Researcher: The target is a bacterial Roadblock/LAMTOR2 domain-containing protein.

Target sequence: MSQLKDVLMDLSKVDGVLAVLVVGRDGFVVEGMTAEESVDLETVGAIVASNITASDSMGREMSRGTLRNMLLEFDDGPVAIGPAGPDAVLVVVGSRQANLGRIRLEMRRNSQLAAALV

Starting minibinder: MGKRVDEALLQRLLDALAGRIAAFAAEQAKDPKRRGLSLPIYYRFEGRNYFVIVFLVREPGAKRFRILKARGYLLPPHN

Here is the predicted structure of the unmutated complex.
């Protein structure tokens, strides 16, 4: 079992977490886990990478710099995206019952470790 | 996401999108550090709407990307 998989397993234990993955900025999934059958990790990875690229362009156009975090609240739960080193991101998909603050805290706790293992 | 298309239909979609995929890959190839790409495409083909994801890679030292894998999904007619 890879050390990166261990990090993701710990994140997946946070209440309300449905899926966790580390995605390269090229859209390739490095490692991922889902308890939700409707979540296709490879499709999610490609879409996340595309949205990060668009968000970076927006930040440059508005002179805000590079994207640090993306937090999306959907009707059926949140998606949180944060850094995992310069070439990857950590993605957490939560249920409607998920505590976004707790998810963000755990993502920050694990960001540097995930970055080292990518 | 919609129904996954079979391999024969996927190949027809990729053939139709070949120019767009090639143009995207050529532009991305200008960054010498880039070894992988993903390209999500929404595409209307023969009266139906599809979502196609193409993953491309190149080996260190290679100039051109090649398609590693792709998937296609038939989208619902009413979104």
């Amino acid at each position: 079992m890879s050390q990166l998989k261990d990090v993701l397993m710990d994140l997946s234990k946070v209440d309300g977490v449905l899926a966790v993955l580390v995605v390269g900025r090229d859209g390739f999934v490095v490692e991922g886990m889902t308890a939700e059958e409707s979540v296709d990790l490879e499709t999610v990875g490609a879409i996340v990478a595309s949205n990060i690229t668009a968000s970076d362009s927006m930040g440059r156009e508005m002179s805000r710099g590079t994207l640090r975090n993306m937090l999306l609240e959907f009707d059926d739960g949140p998606v949180a995206i944060g850094p995992a080193g310069p070439d990857a991101v950590l993605v957490v998909v939560g249920s409607r019952q998920a505590n976004l603050g707790r998810i963000r805290l755990e993502m920050r706790r694990n960001s540097q470790l995930a970055a080292a293992l990518v | 996401m919609g129904k996954r298309v079979d391999e024969a239909l996927l190949q027809r979609l990729l053939d139709a999108l070949a120019g767009r995929i090639a143009a995207f890959a050529a532009e991305q190839a200008k960054d010498p550090k880039r070894r992988g790409l993903s390209l999500p495409i929404y595409y209307r083909f023969e009266g139906r709407n599809y979502f196609v994801i193409v993953f491309l890679v190149r080996e260190p030292g290679a100039k051109r990307f090649r398609i590693l894998k792709a998937r296609g999904y038939l989208l619902p007619p009413h979104n």

Modeller: All structures here are predicted, and every binding outcome is computed from them rather than measured.

Researcher: Would the binder mutant L68A be a stronger or a weaker candidate?

Modeller: Weaker, by prediction. Alanine trims a hydrophobic side chain on the binder's third strand, but neither design can be placed reliably on the target, so contacts cannot explain the drop. Leu68 stays.

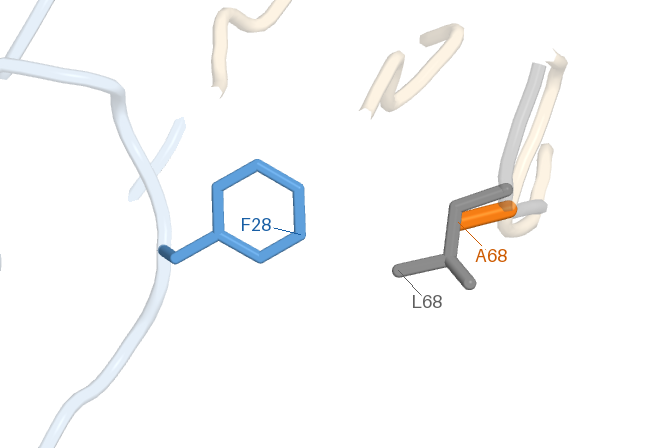
L68A near target Phe28, with the old side chain gray, the new one orange and target residues blue. Throughout, dashed lines are the polar contacts of just the one model drawn; the text counts only contacts that most of the models share.

Researcher: Is the binder improved by F55W/R71K?

Modeller: It appears so in the predictions, and an uncertain placement gives way to a defined interface. Trp55, on the binder's second strand, hydrogen-bonds to the target's Gly27 backbone and rests against its Phe28, Glu42 and Ala46. Lys71, on the third strand, forms salt bridges with target Asp40 and Glu42. Tryptophan has a ring NH that phenylalanine lacks, which may help, but the substitutions came together and neither earns sole credit. Both carry forward.

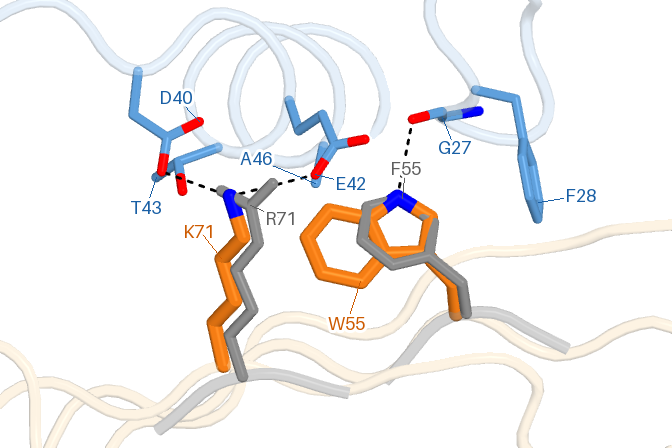
F55W/R71K with target Gly27, Phe28, Asp40, Glu42 and Ala46.

Researcher: Imagine the best design so far with only W55H changed. How would its affinity compare?

Modeller: Predicted affinity is far lower, and the binder no longer docks convincingly. Histidine can also donate a hydrogen bond, but its smaller ring probably cannot both reach target Gly27 and cover the surrounding surface.

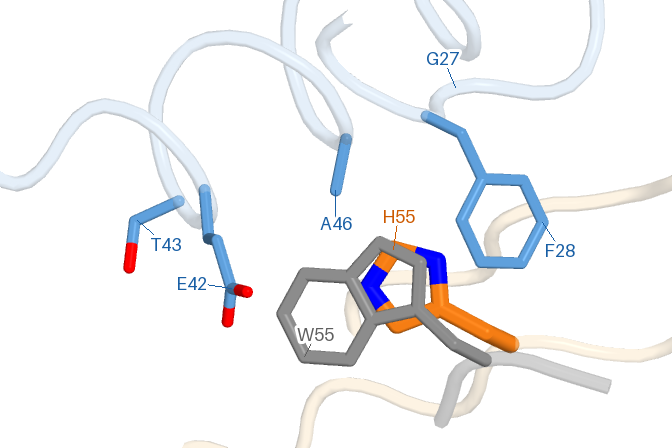
W55H with target Gly27, Phe28, Glu42 and Ala46.

Researcher: I only have budget for mutants that improve binding. Does W55L qualify?

Modeller: It doesn't; predicted binding falls sharply, and the placement again becomes uncertain. Leucine offers neither a broad ring nor a side-chain donor for target Gly27, suggesting that hydrophobicity alone is insufficient. The binder keeps Trp55.

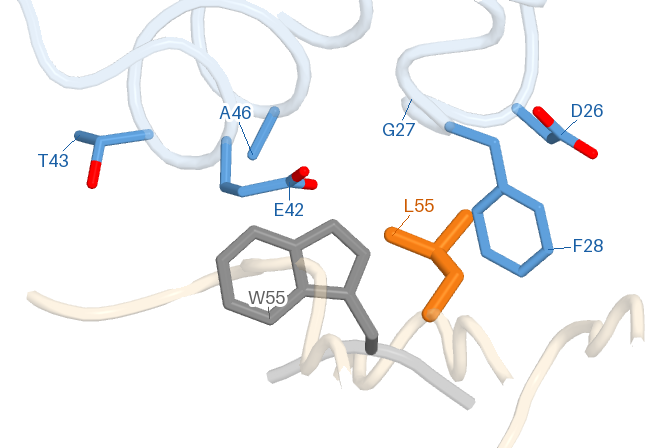
W55L with target Asp26, Gly27, Phe28, Glu42 and Ala46.

Researcher: How does G36R change affinity?

Modeller: It probably raises it, according to the model. Gly36, on the binder's first strand, only grazes target Asp26 and Phe28. Arginine lies against both and forms a salt bridge with the aspartate, supplying reach and positive charge where there was no side chain. This becomes the best design so far.

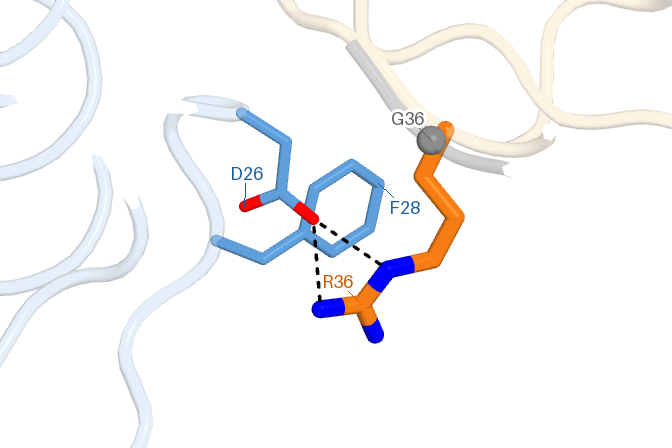
G36R with target Asp26 and Phe28.

Researcher: Should R4W/L37S/K71Q be considered a downgrade?

Modeller: Yes, a large predicted downgrade. Before and after, binder loop position 4 only brushes target Asp40, and first-strand position 37 only brushes target Asp26 and Phe28. Neutral Gln71, however, loses the lysine's salt bridges to target Asp40 and Glu42, and binder Ser38 loses its packing against target Gly27. The missing charge is a plausible cause, though it is not isolated. None of these is kept.

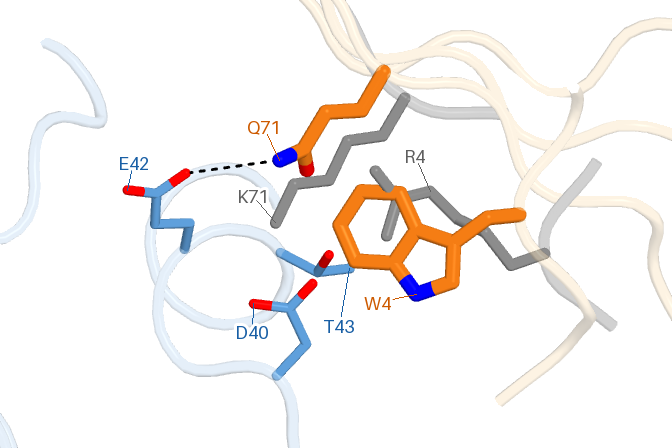
K71Q and R4W with target Asp40, Glu42 and Thr43.

Researcher: Would I53Y make a stronger or a weaker candidate?

Modeller: Much weaker, the model suggests. Ile53, on the binder's second strand, sits against Thr43 and Ala46 of the target helix. Tyrosine instead contacts target Ala46 and Ile47 and hydrogen-bonds to their backbone, while binder Trp55 gains contact with target Thr43. Those gains don't explain the loss; perhaps the bulky ring keeps the binder's sheet from seating well.

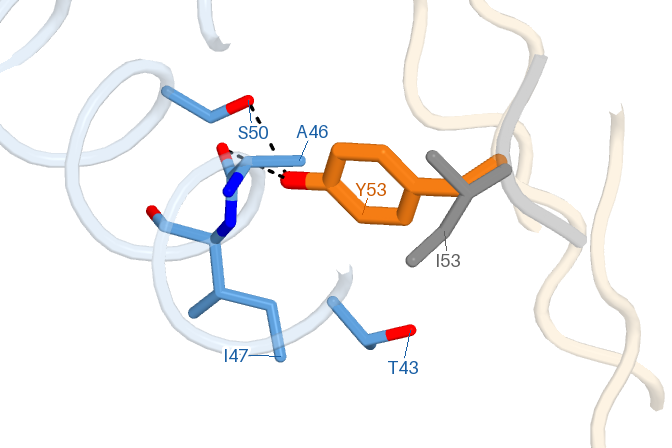
I53Y with target Thr43, Ala46, Ile47 and Ser50.

Researcher: Is the binder improved by K69L?

Modeller: It appears not; predicted binding worsens. Lys69, on the binder's third strand, makes a salt bridge with target Glu42, which leucine hardly reaches. An uncharged side chain seems a poor partner for this acidic spot, so lysine stays.

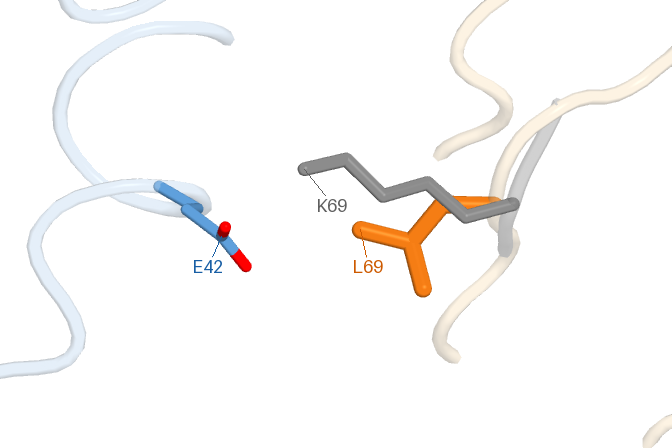
K69L with target Glu42.

Researcher: Suppose the only difference from the best design so far is L56V. How would affinity compare?

Modeller: Computed affinity is roughly unchanged. Either residue at this second-strand position only skims target Phe28. Side chains alternate faces along a strand, so this neighbour of binder Trp55 probably points away. Binder Leu37 gains contact with target Asp26 without evident benefit, and Leu56 stays.

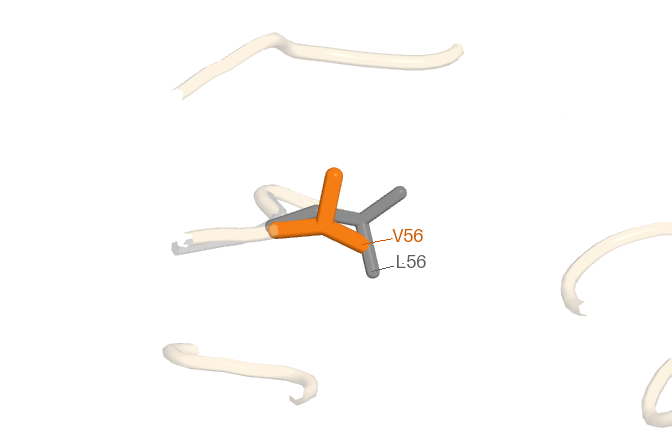
L56V, with no target residue close enough to be drawn.

Researcher: With a budget only for better binders, does R36H qualify?

Modeller: It doesn't; expected binding drops steeply. Histidine still lies against target Asp26 and Phe28, but the salt bridge to Asp26 disappears. Since histidine is shorter and mostly neutral, and glycine also trails arginine, the charge pairing probably matters more than contact alone.

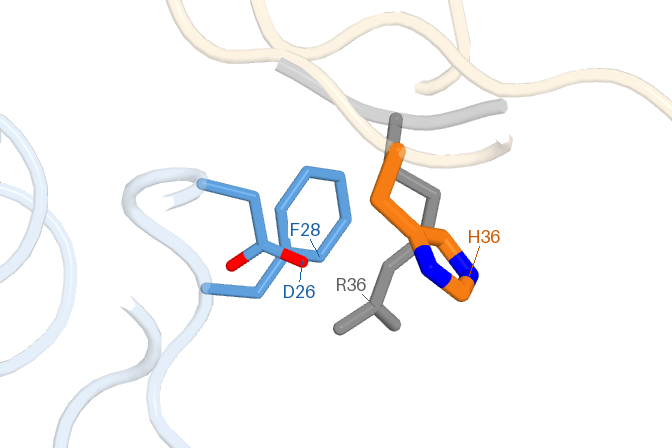
R36H with target Asp26 and Phe28.

Researcher: What does I53V do to affinity?

Modeller: The prediction is that it rises. Valine has only glancing contact with target Thr43 and Ala46, where isoleucine packed, but binder Trp55 now reaches that threonine. A smaller residue may let the sheet settle against the helix. The same tryptophan contact appeared with the unfavorable tyrosine, so it cannot be the whole explanation. Val53 carries forward.

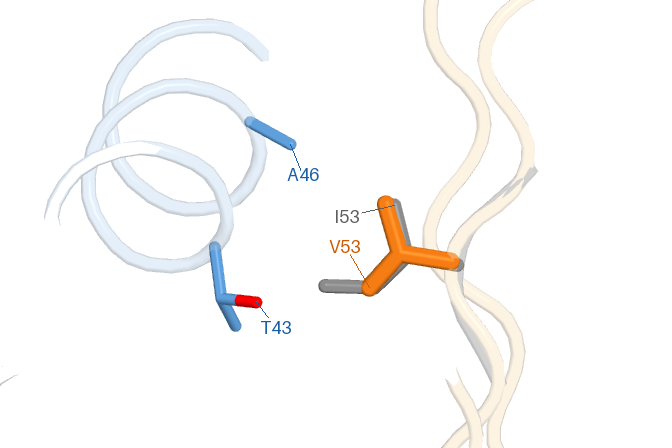
I53V with target Thr43 and Ala46.

Researcher: Is L37A/F51L/H78D a downgrade from the best design so far?

Modeller: No, a predicted upgrade. Binder position 37 remains at the fringe of target Asp26 and Phe28. On the second strand, Phe51 packed against target Ile47, whereas leucine just brushes it and Thr43. Binder loop position 78 has no lasting contact either way, and binder Ser38 loses contact with target Ala46. These contacts don't explain the gain, and all three substitutions carry forward as a group.

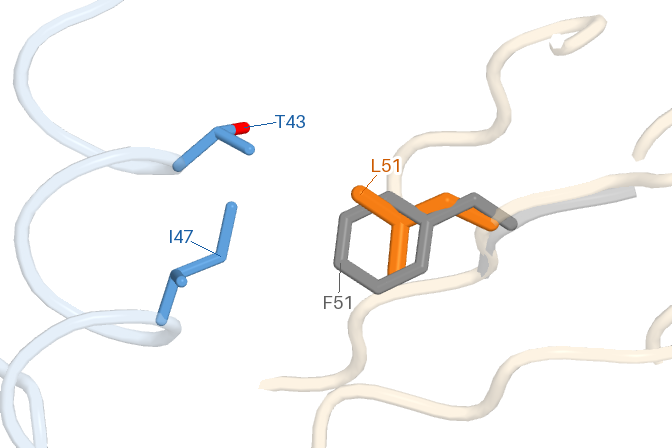
F51L with target Thr43 and Ile47.

Researcher: Would V57D/K69N/Y73R be stronger or weaker?

Modeller: Neither; it seems equivalent in the model. Binder position 57, on the second strand, loses its packing against target Phe28, and position 69 loses its salt bridge to target Glu42. On the third strand, Tyr73 hydrogen-bonded to target Asp40 and Thr43 and leaned on the latter; arginine instead packs and forms a salt bridge with that aspartate. Binder Met1 also gains contact with target Val39, while binder Ser38 loses target Gly27. Gains may offset losses, and the mutant is not kept.

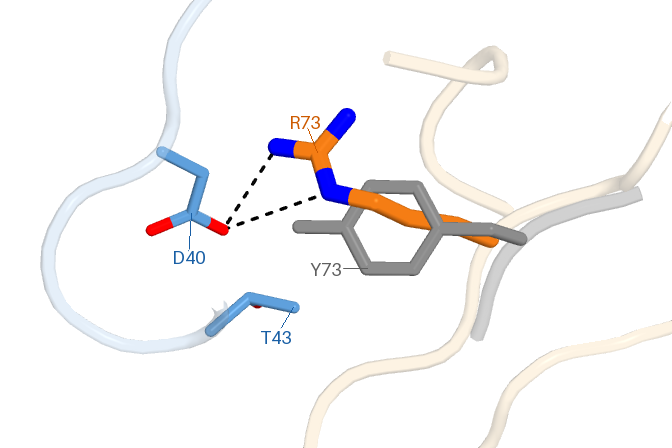
Y73R with target Asp40 and Thr43.

Researcher: Does F65L improve the binder?

Modeller: It appears not; predicted binding is about the same. Neither side chain in this binder loop makes persistent contact with the target, which probably explains the indifference. Phe65 stays.

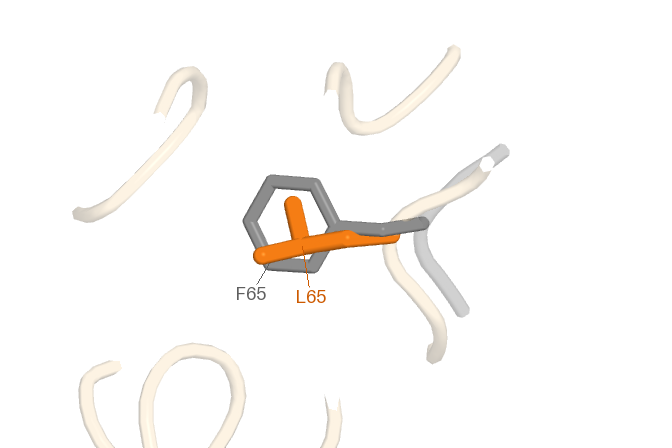
F65L, with no target residue near enough to show.

Researcher: Imagine adding M1I/A37R/S38D to the best design so far. How would affinity compare?

Modeller: Modelled affinity is far lower. Binder loop position 1 still rests on target Thr43, and Arg37 makes only faint contacts, as alanine did. On the first strand, Asp38 keeps the backbone-to-backbone hydrogen bond with target Asp26 and the contact with Gly27, and adds target Ala46. But serine's side-chain bond to the Asp26 backbone is gone, as is the bond from binder Trp55 to target Gly27. Aspartate cannot replace a hydroxyl donor and brings negative charge near an acidic residue, making it a likely but unproven culprit. The set is dropped.

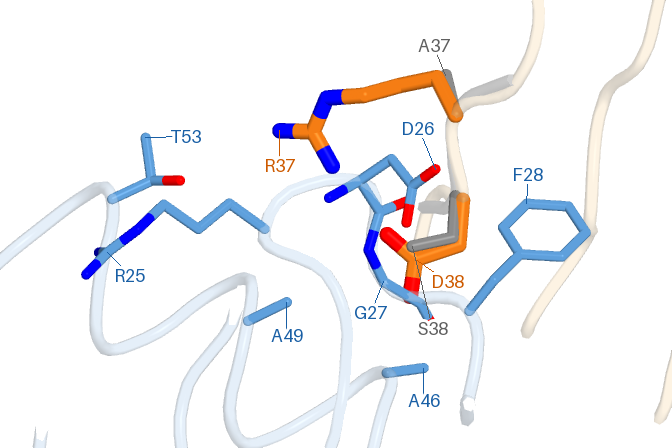
S38D and A37R with target Arg25, Asp26, Gly27, Phe28 and Ala46.

Researcher: Does W55S qualify for a budget limited to improvements?

Modeller: It doesn't; computed binding goes far down. Serine retains contact with target Phe28 but loses the Gly27 hydrogen bond and the packing against Glu42, Thr43 and Ala46. Other binder residues shift too: Ser38 and Pro40 gain packing, but Ser38 loses its side-chain hydrogen bond, and Val57 and Lys71 lose packing. The large ring seems to organize its surroundings, and it stays.

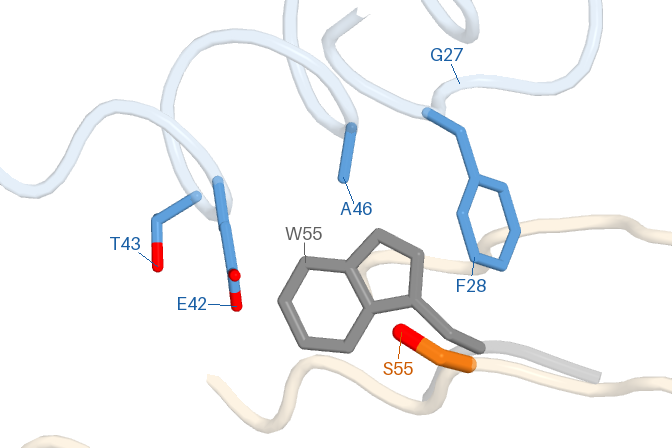
W55S with target Gly27, Phe28, Glu42, Thr43 and Ala46.

Researcher: How does L56F change affinity?

Modeller: It probably leaves it unchanged, going by the prediction. Phenylalanine engages target Phe28 as faintly as leucine does, and binder Ser38 loses contact with target Gly27 at no clear cost. The substitution is not kept.

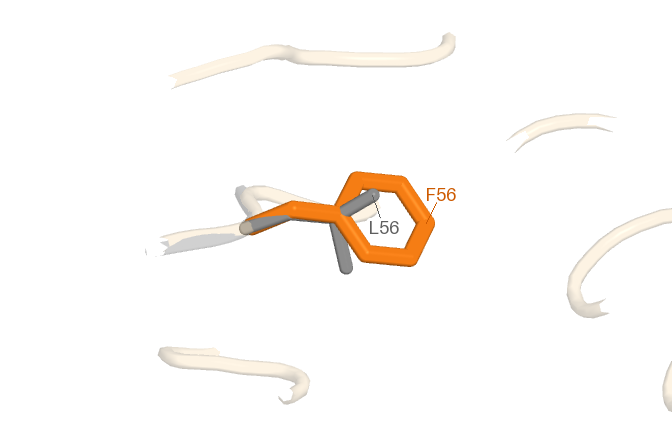
L56F, with no target residue within drawing range.

Researcher: Should K69R count as a downgrade?

Modeller: No, the model makes it essentially a lateral move. Arginine preserves the salt bridge with target Glu42 and adds packing against it. Alongside the leucine result, this suggests that positive charge is the useful feature, although the earlier triple mutant with Asn69 tolerated its loss. Lysine stays.

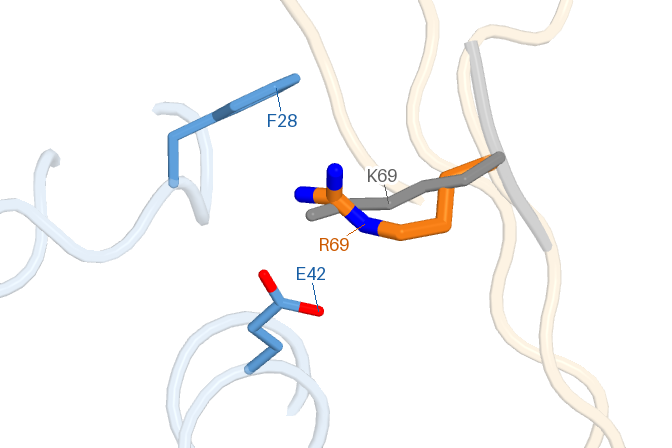
K69R with target Phe28 and Glu42.

Researcher: Would L56W be a stronger or a weaker candidate?

Modeller: Neither; it is predicted to be equivalent. Even tryptophan scarcely meets target Phe28, and binder Ser38 again loses contact with target Gly27. Hydrophobic residues of very different sizes fare alike here, consistent with a side chain outside the interface. Leucine stays.

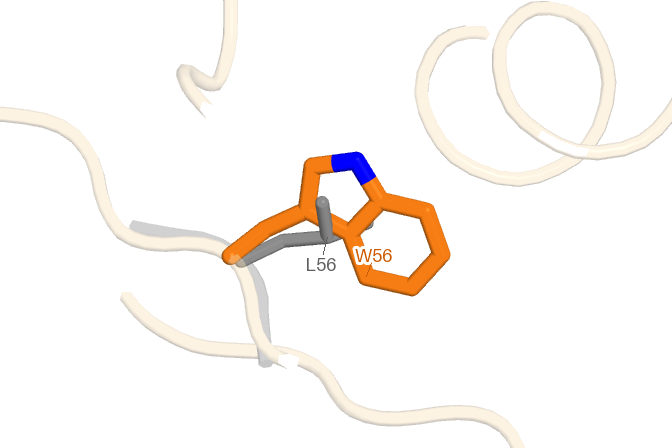
L56W, with no target residue close enough to appear.

Researcher: Which design is best overall?

Modeller: The one carrying G36R/L37A/F51L/I53V/F55W/R71K/H78D. It has a confidently modelled interface and far better predicted binding than the start.

Its sequence: MGKRVDEALLQRLLDALAGRIAAFAAEQAKDPKRRRASLPIYYRFEGRNYLVVVWLVREPGAKRFRILKAKGYLLPPDN

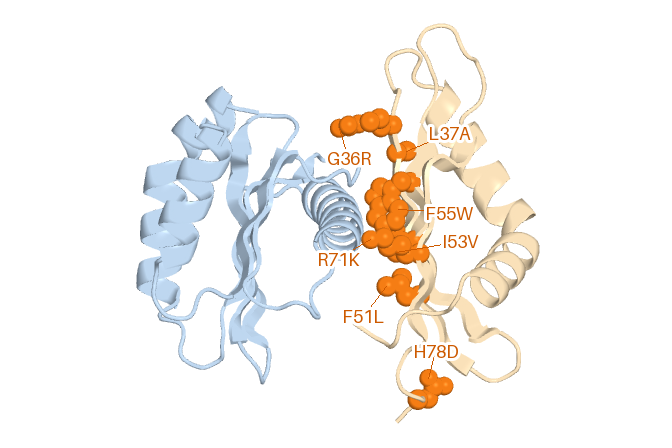
The final complex, with the target pale blue, the binder pale orange and side chains that differ from the start as orange spheres.

Researcher: What does this target want from a binder?

Modeller: The predictions favor a sheet that spans the target's Asp26 to Phe28 loop and the nearby helix. At its center is binder Trp55, whose ring covers both while donating a hydrogen bond to target Gly27. Histidine, leucine and serine all do far worse.

Around it, they favor positive charges facing the target's acids: binder Arg36 for Asp26, lysine or arginine at 69 for Glu42, and Lys71 for Asp40 and Glu42. Binder Ser38 offers a small hydroxyl to the target loop's backbone, and binder Tyr73 hydrogen-bonds to target Asp40 and Thr43. The binder's hydrophobic Val57 and Leu68 meet target Phe28, while its Met1 and Pro40 rest on the helix.

Small valine is preferred at binder position 53, while 56 and 65 tolerate the hydrophobic swaps tried. The predictions argue against a bulky ring at 53, alanine at 68, removing salt bridges without compensation and, less certainly, an acidic side chain at 38.